Side-chain preferences of a minibinder against an archaeal DUF424 protein

The binder covers a broad surface of a DUF424 family protein from Desulfurococcaceae, formed mostly by strands and adjoining loops, with a short helical stretch alongside. Nonpolar and aromatic side chains mix there with polar and charged ones. Every structure and binding outcome described here is computed, and none is measured.

Target sequence: MGSRVRVYVKRYEVQGEVVVAACDEDVLGLRLVDQEANVVLDIDPRFYKGDLVDIEKAVEVLSNATIGNIAGENIVRIAIDRGLVHPEAVLRVKGVPVAMFTRI

Starting binder sequence: DLEKLKELAKAFIEIMKDFIYEFSQNIESGSSKDSKKKFLKKYIKKLDEYEEELEEFKESSELDEEEEEDYFIFYQALFQFRNIVRYIYYKV

Computed backbone of the complex, before any changes:
């Protein structure tokens, strides 16, 4: 990883809750299928394509979320490191991890 | 209908909070495979029932543009969380 990691981050206020969608730059728009698990992962730009920021800024925005919804190796890894996400609660399709969390 | 959408959003968040708490208890305690499956199946059922209620709300309600966008954003959160729970169940 020699360069800065960039992450799309989009913040929503929905019915009084703060939902933050974030994904690594390189996974935006992917549609991945795991037929054995009957899972379709759709990293839909309508939902995920927000501001493109440094990963540290993305984590800051996610830390204030009521609901966090994240995709990609880099943002998921740092979310695990920061205690937002349990590593066993990560969905992985074709090598792309996805996780969700809520403020406890 | 606007108040109903707010109630559904809060109910979903409570389901997520309960799942995350119980998941940490089951995983960190080293629970058996059978115990994990039972716990996950309980939440799969809860999420399936919740999804039905949410879809019935959408079908029975007239939502303006802003409410439709809120519903879309919220439904994306539900869809992803449901996928995660089902995937964990598949892997146990």
């Amino acid at each position: 990883m020699g360069s800065r990691v960039r992450v799309y981050v989009k913040r929503y206020e929905v019915q009084g809750e703060v939902v933050v969608a974030a994904c690594d730059e390189d996974v935006l728009g992917l549609r991945l299928v795991d037929q054995e698990a009957n899972v379709v992962l759709d990293i839909d730009p309508r939902f995920y394509k927000g501001d493109l920021v440094d990963i540290e800024k993305a984590v800051e925005v996610l830390s204030n979320a009521t609901i966090g919804n994240i995709a990609g190796e880099n943002i998921v890894r740092i979310a695990i490191d920061r205690g937002l996400v349990h590593p066993e609660a990560v969905l992985r399709v074709k090598g792309v991890p996805v996780a969700m969390f809520t403020r406890i | 209908d606007l108040e109903k959408l707010k109630e559904l959003a809060k109910a979903f968040i409570e389901i997520m909070k309960d799942f995350i708490y119980e998941f940490s208890q089951n995983i960190e305690s080293g629970s058996s495979k059978d115990s994990k499956k039972k716990f996950l199946k309980k939440y799969i059922k809860k999420l399936d029932e919740y999804e039905e209620e949410l879809e019935e709300f959408k079908e029975s309600s007239e939502l303006d543009e802003e409410e439709e966008e809120d519903y879309f954003i919220f439904y994306q959160a539900l869809f992803q969380f449901r996928n995660i729970v089902r995937y964990i169940y598949y892997k146990v």

The 92-residue minibinder meets the target through its first and third helices. All mutations are in the binder. Each mutant is built from and compared with the template, the best design up to that point, which is initially the starting sequence.

1. The first mutant combines M16->I in helix 1 with F81->Y in helix 3. M16 lies against target I67, M100, F101 and T102, and F81 against M100. Predicted affinity is lower, so the template stays. I16 reaches only T102, Y81 still meets M100, and binder Q80 loses target V98 and M100. Isoleucine, branched close to the backbone, may fill this site poorly, although the added hydroxyl at 81 could also contribute.

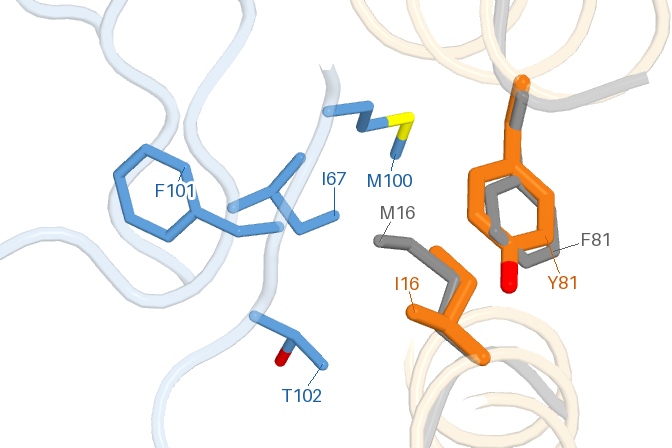
M16->I and F81->Y near target I67, M100, F101 and T102, with old side chains in gray, new ones in orange and target residues in blue. The close-ups each come from a single predicted structure, whose polar contacts are dashed; the text follows the consensus of the predictions, so the two can differ.

2. M16->F, K17->E and F23->W alter helix 1, and Q80->F alters helix 3. M16 has the contacts just described, K17 touches target I104, and F23 covers target H86, E88 and A89. Q80 hydrogen-bonds to target Y48 and adjoins N69, V98 and M100. The calculation finds little difference, and the template is retained. F16 keeps methionine's partners, binder E17 meets target T102, and W23 only grazes E88. F80 gives up the hydrogen bond but touches target L41, N69 and M100, so gains and losses may cancel.

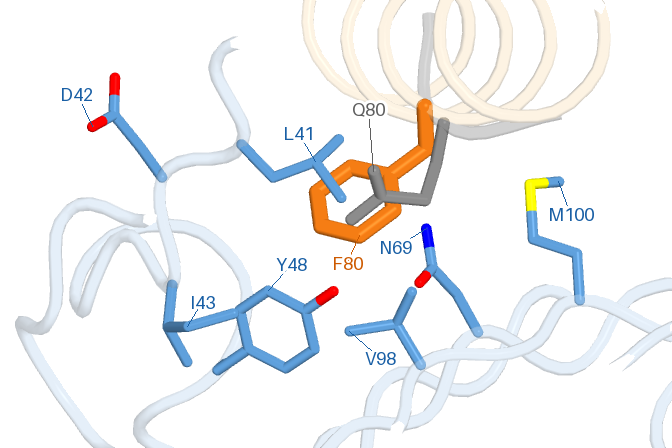
Q80->F among target L41, Y48, N69, V98 and M100.

3. Q76->N and Y90->D shorten two helix 3 side chains. Q76 rests against target F47, while Y90 hydrogen-bonds to target E36 and lies over it and A37. This mutant underperforms in silico and is dropped. N76 still reaches F47, but D90 merely brushes A37. The likelier cost is the tyrosine's lost bond and packing, with an acid now placed near an acidic loop.

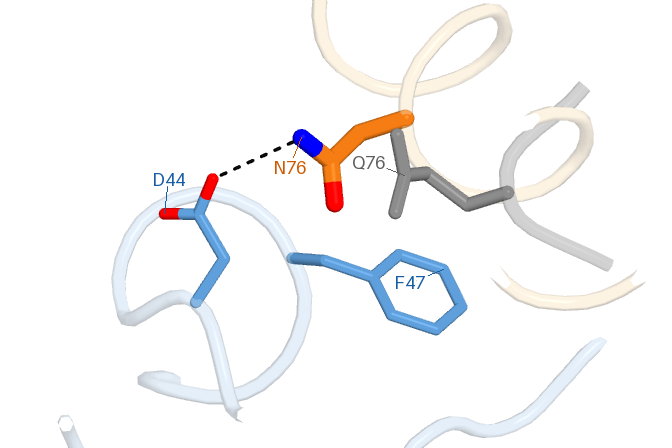
Q76->N beside target D44 and F47.

4. A77->N and F81->L lie a turn apart on helix 3. A77 makes only slight contact with target N69 and M100, and F81 leans on M100. The pair comes out far ahead in the prediction and becomes the template. N77 hydrogen-bonds to target N69 and sits against M100, which L81 now scarcely reaches. The amide plausibly supplies a polar partner that alanine cannot, and the smaller leucine may make room for it, but the two effects are not separated.

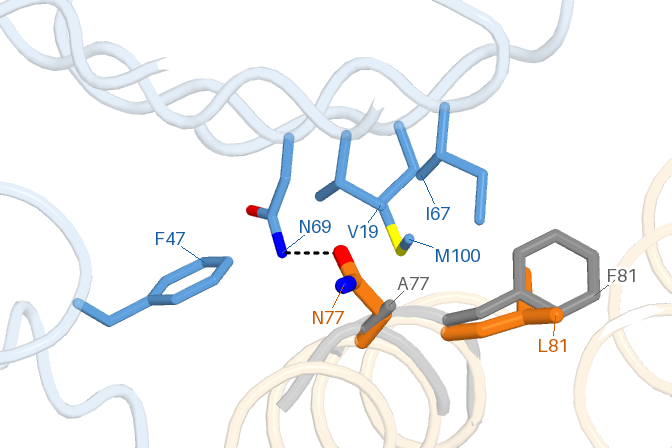
A77->N and F81->L near target V19, F47, I67, N69 and M100.

5. M16->L and K17->R change neighbors in helix 1. In this template M16 contacts target I67, M100, F101 and T102, and K17 contacts T102. Predicted affinity is higher, and both mutations are carried forward. L16 keeps all of methionine's partners except F101, R17 stays by T102, and binder F12 gains target M100. Leucine suits a helix and may let this nonpolar cluster settle better, though arginine could share the credit.

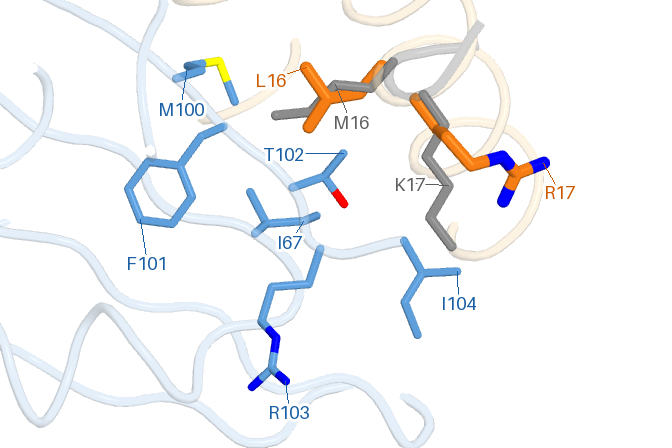
M16->L and K17->R near target I67 and the stretch from M100 to I104.

6. The next mutant carries K6->W, Q76->M, N77->F and I84->V. K6 touches target Q15, Q76 touches F47, N77 bonds to N69, and I84 nestles against L91, A99 and M100. The calculation strongly disfavors the set, which is discarded. W6 and M76 keep the old partners. F77 spreads across target V19, F47, I67, G68, N69 and M100 without the hydrogen bond, while V84 only skims A89 and L91. A wider footprint at 77 apparently cannot offset the lost bond and thinner packing at 84.

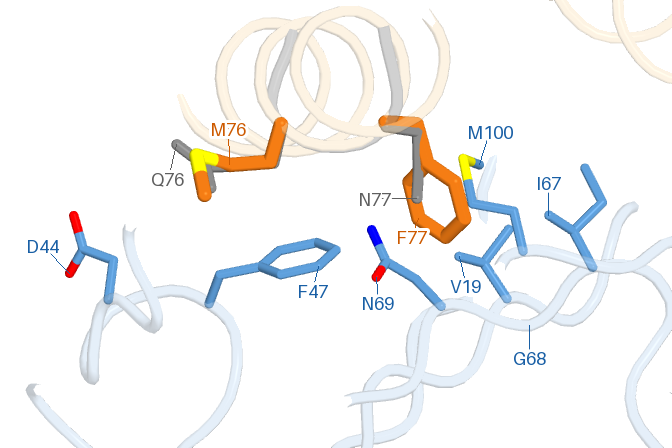
N77->F and Q76->M near target V19, F47, I67, N69 and M100.

7. F23->Y adds a hydroxyl to a helix 1 ring lying against target E88 and A89, and E55->D shortens a helix 2 residue with no lasting target contact. Predicted affinity is essentially unchanged, and neither is kept. Y23 adds a hydrogen bond to the E88 backbone, but binder Y87 and I88 lose packing against target R92 and A89, respectively, perhaps offsetting it.

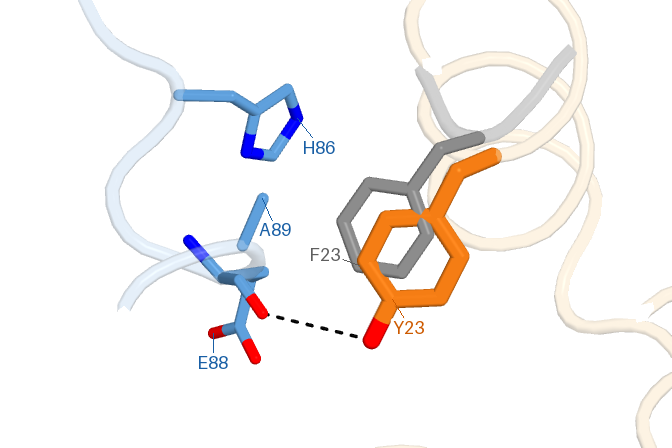
F23->Y beside target H86, E88 and A89.

8. S24->G and I27->V trim helix 1. S24 has no regular partner on the target, whereas I27 touches target H86 and E88. The mutant is level with the template in silico and is set aside. G24 also makes no contact, and V27 retains only H86, suggesting that the contact with E88 contributes little.

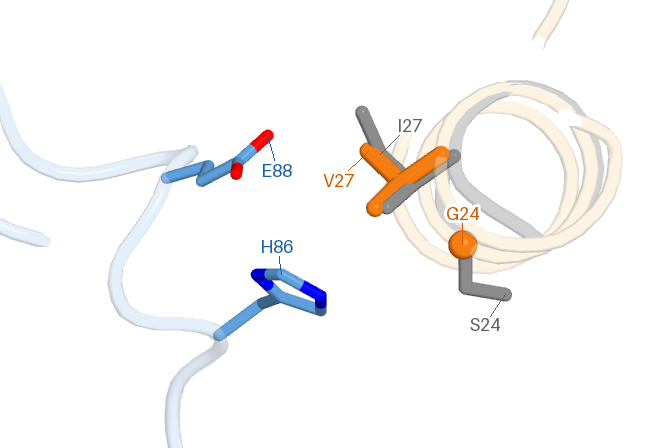
I27->V and S24->G near target H86 and E88.

9. R17->W and Q80->Y place an aromatic ring on each contacting helix. R17 adjoins target T102, and Q80 bonds to target Y48 while touching N69, V98 and M100. Predicted affinity is much lower, and the template stands. W17 adds target I104. Y80 adds L41 and A99 and bonds to the I70 backbone instead of Y48, while binder Y87 loses its backbone bond to target R92. The rings may displace the binder, but bulk at 80 alone is an incomplete explanation, since mutant 2 accommodates phenylalanine there.

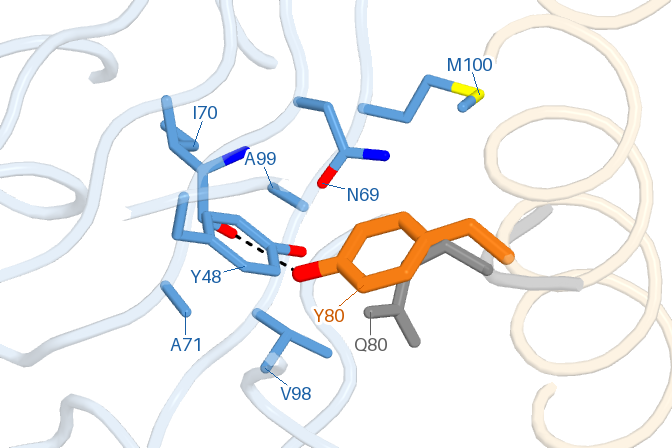
Q80->Y among target Y48, N69, I70, V98, A99 and M100.

10. I13->S in helix 1 accompanies F72->R in helix 3. I13 contacts target E17, T66 and I67, and F72 contacts target R46 and F47. The prediction shows no clear change, so the template remains. S13 hydrogen-bonds to target E17. R72 bonds to the R46 backbone but brings two positive charges together, and binder E69 loses its salt bridge to R46. The new bonds may roughly repay these losses.

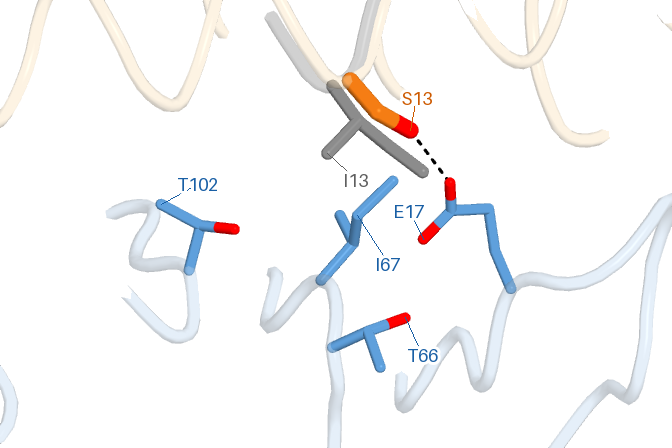
I13->S near target E17, T66, I67 and T102.

11. L16->N, E69->Q, N77->W and Y87->K are introduced together. L16 meets target I67, M100 and T102, binder E69 pairs with target R46, and N77 bonds to target N69. Y87 lies along target L91 and R92, bonding to the latter's backbone. The mutant falls far behind in the prediction and is dropped. N16 has only a bond to T102, Q69 loses contact, and W77 touches V19, I67 and M100 without bonding to N69. K87 forms a salt bridge with target D34 but leaves R92. Any of these losses could matter.

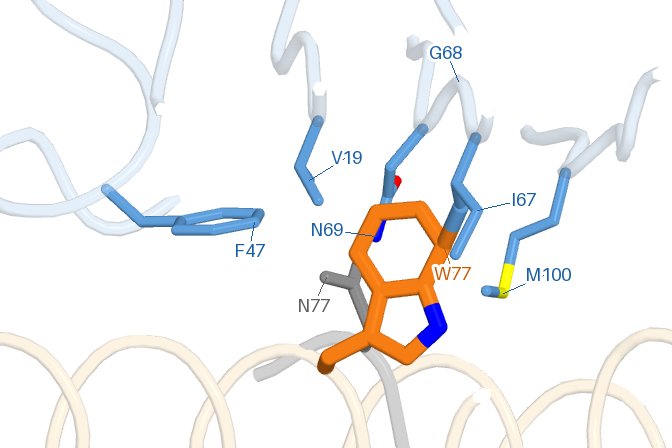
N77->W near target V19, F47, I67, N69 and M100.

12. I27->V is paired with L81->D. I27 touches target H86 and E88, and L81 has only marginal contact with target M100. This mutant underperforms badly in silico and is not kept. V27 retains E88, while D81 presses against M100, and binder F12 loses that methionine. Because V27 is tolerated in mutant 8, the probable cause is the aspartate, whose charge is costly to shield from water beside a nonpolar side chain.

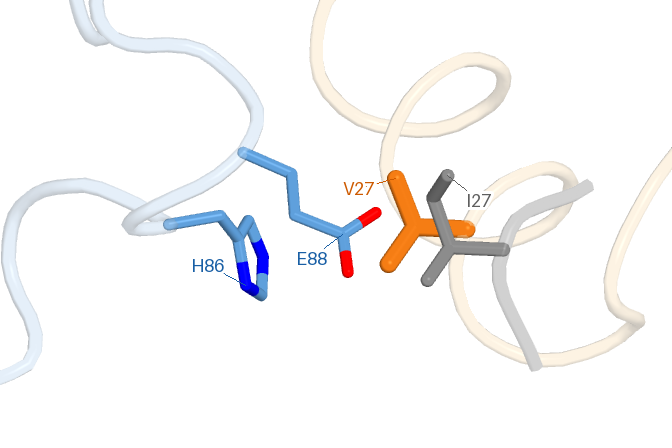
I27->V beside target H86 and E88.

13. A9->T, Y21->I and F23->Y in helix 1 join R86->K in helix 3. A9 touches target Q15, Y21 has no consistent partner, F23 meets target E88 and A89, and R86 grazes target A37, N38 and V39. The calculation favors this mutant, which becomes the template. T9 additionally reaches target E17, I21 finds I104, and Y23 and K86 bond to the backbones of E88 and N38, respectively. Several small gains may add up, as Y23 brings no net benefit in mutant 7.

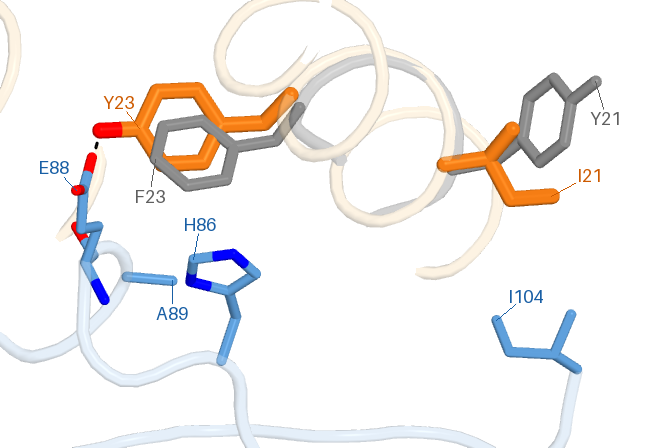
F23->Y and Y21->I near target H86, E88, A89 and I104.

14. T9->I and Q76->Y enlarge one residue on each contacting helix. T9 meets target Q15 and E17, and Q76 meets target F47. The mutant comes out behind in the prediction, leaving the template in place. I9 keeps only Q15. Y76 bonds to the target D42 backbone and touches D44, F47 and Y48, but binder I73 loses F47 and binder Q80 loses target N69. The ring may gain its contacts at its neighbors' expense.

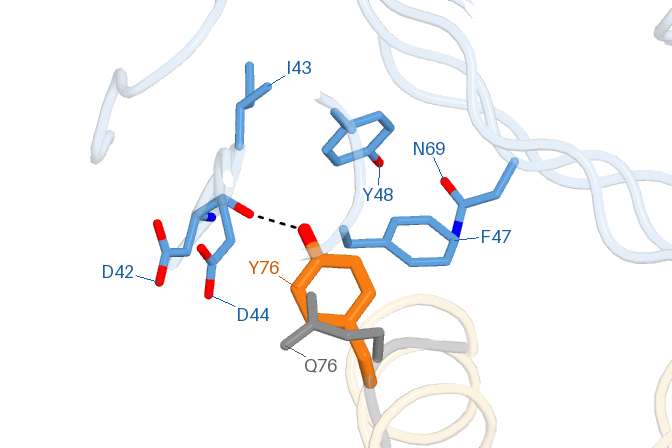
Q76->Y near target D42, D44, F47, Y48 and N69.

15. F12->R and F72->E replace two rings with charged groups. F12 lies against target I67 and M100, and F72 against target R46 and F47. Predicted affinity drops sharply, and both are discarded. R12 has no persistent contact, and E72 only brushes R46, forming no salt bridge. Since mutant 10 tolerates losing F72, uncovering the nonpolar patch beneath F12 is the stronger suspect, though glutamate may also be unsuitable at 72.

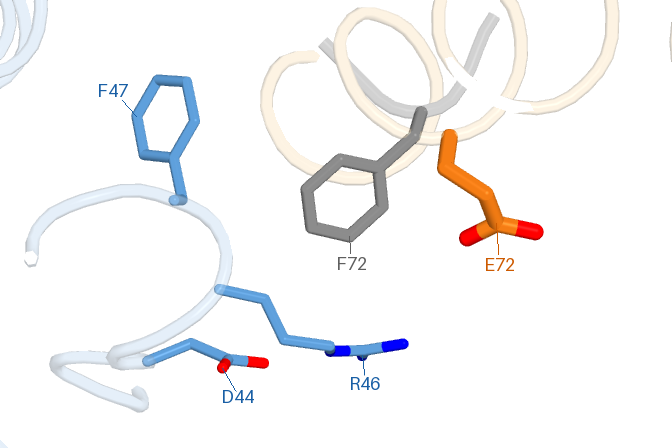
F72->E beside target D44, R46 and F47.

16. K6->M and L16->K both lie in helix 1. K6 just reaches target Q15, while L16 contacts target I67, M100 and T102. The mutant is heavily disfavored by the calculation and is dropped. M6 remains marginal. K16 bonds to the target F101 backbone but leaves I67, and binder F12 loses both I67 and M100. A charge in this cluster probably costs more than one hydrogen bond returns.

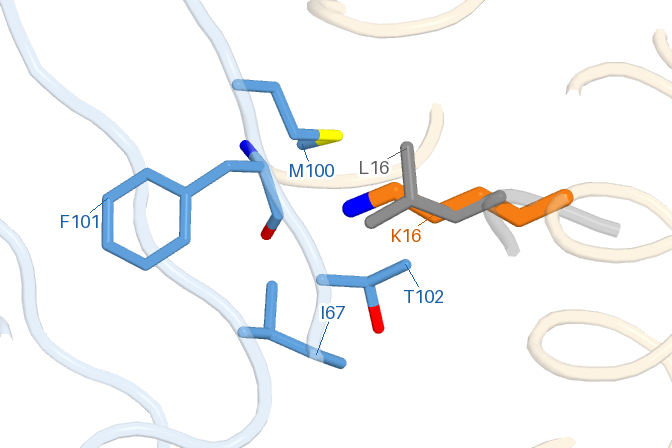
L16->K among target I67, M100, F101 and T102.

The best design overall is mutant 13, with a confidently modelled interface and much higher predicted affinity than the starting binder. It carries A9->T, M16->L, K17->R, Y21->I, F23->Y, A77->N, F81->L and R86->K.

Final binder sequence: DLEKLKELTKAFIEILRDFIIEYSQNIESGSSKDSKKKFLKKYIKKLDEYEEELEEFKESSELDEEEEEDYFIFYQNLFQLRNIVKYIYYKV

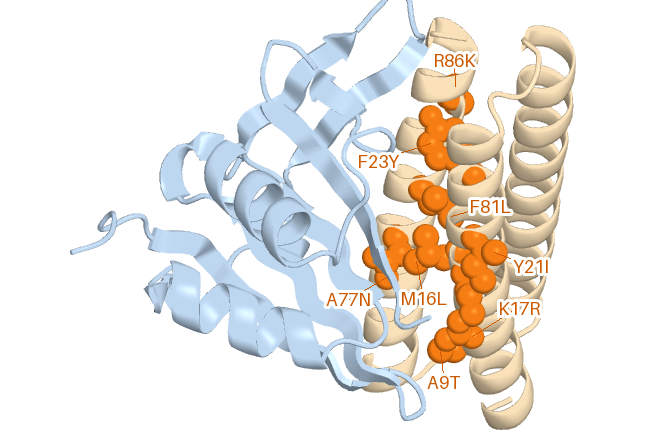
The final complex, with the target in pale blue, the binder in pale orange and side chains that differ from the start as orange spheres.

For this target, the predictions favor nonpolar cover over I67 and M100, supplied by binder F12 and L16, with I84 bridging to target L91 and A99 and an uncharged leucine at 81. Beside this core they favor amides, with binder N77 bonded to target N69 and Q80 to target Y48. Glutamine is also retained at 76, against target F47. At the rim, the favored design uses Y23, K86 and Y87 to bond to the target backbone, and Y90 to bond to target E36. Positions 13, 24, 27, 55 and 72 accept some change.

The predictions argue against charges at binder positions 12, 16 and 81, asparagine or isoleucine at 16, large rings at 77, tyrosine at 76 or 80, and aspartate at 90. These preferences are inferred from combined mutations and remain tentative individually. Across the series, the calculation tends to favor modest side chains that add a contact while preserving those around them.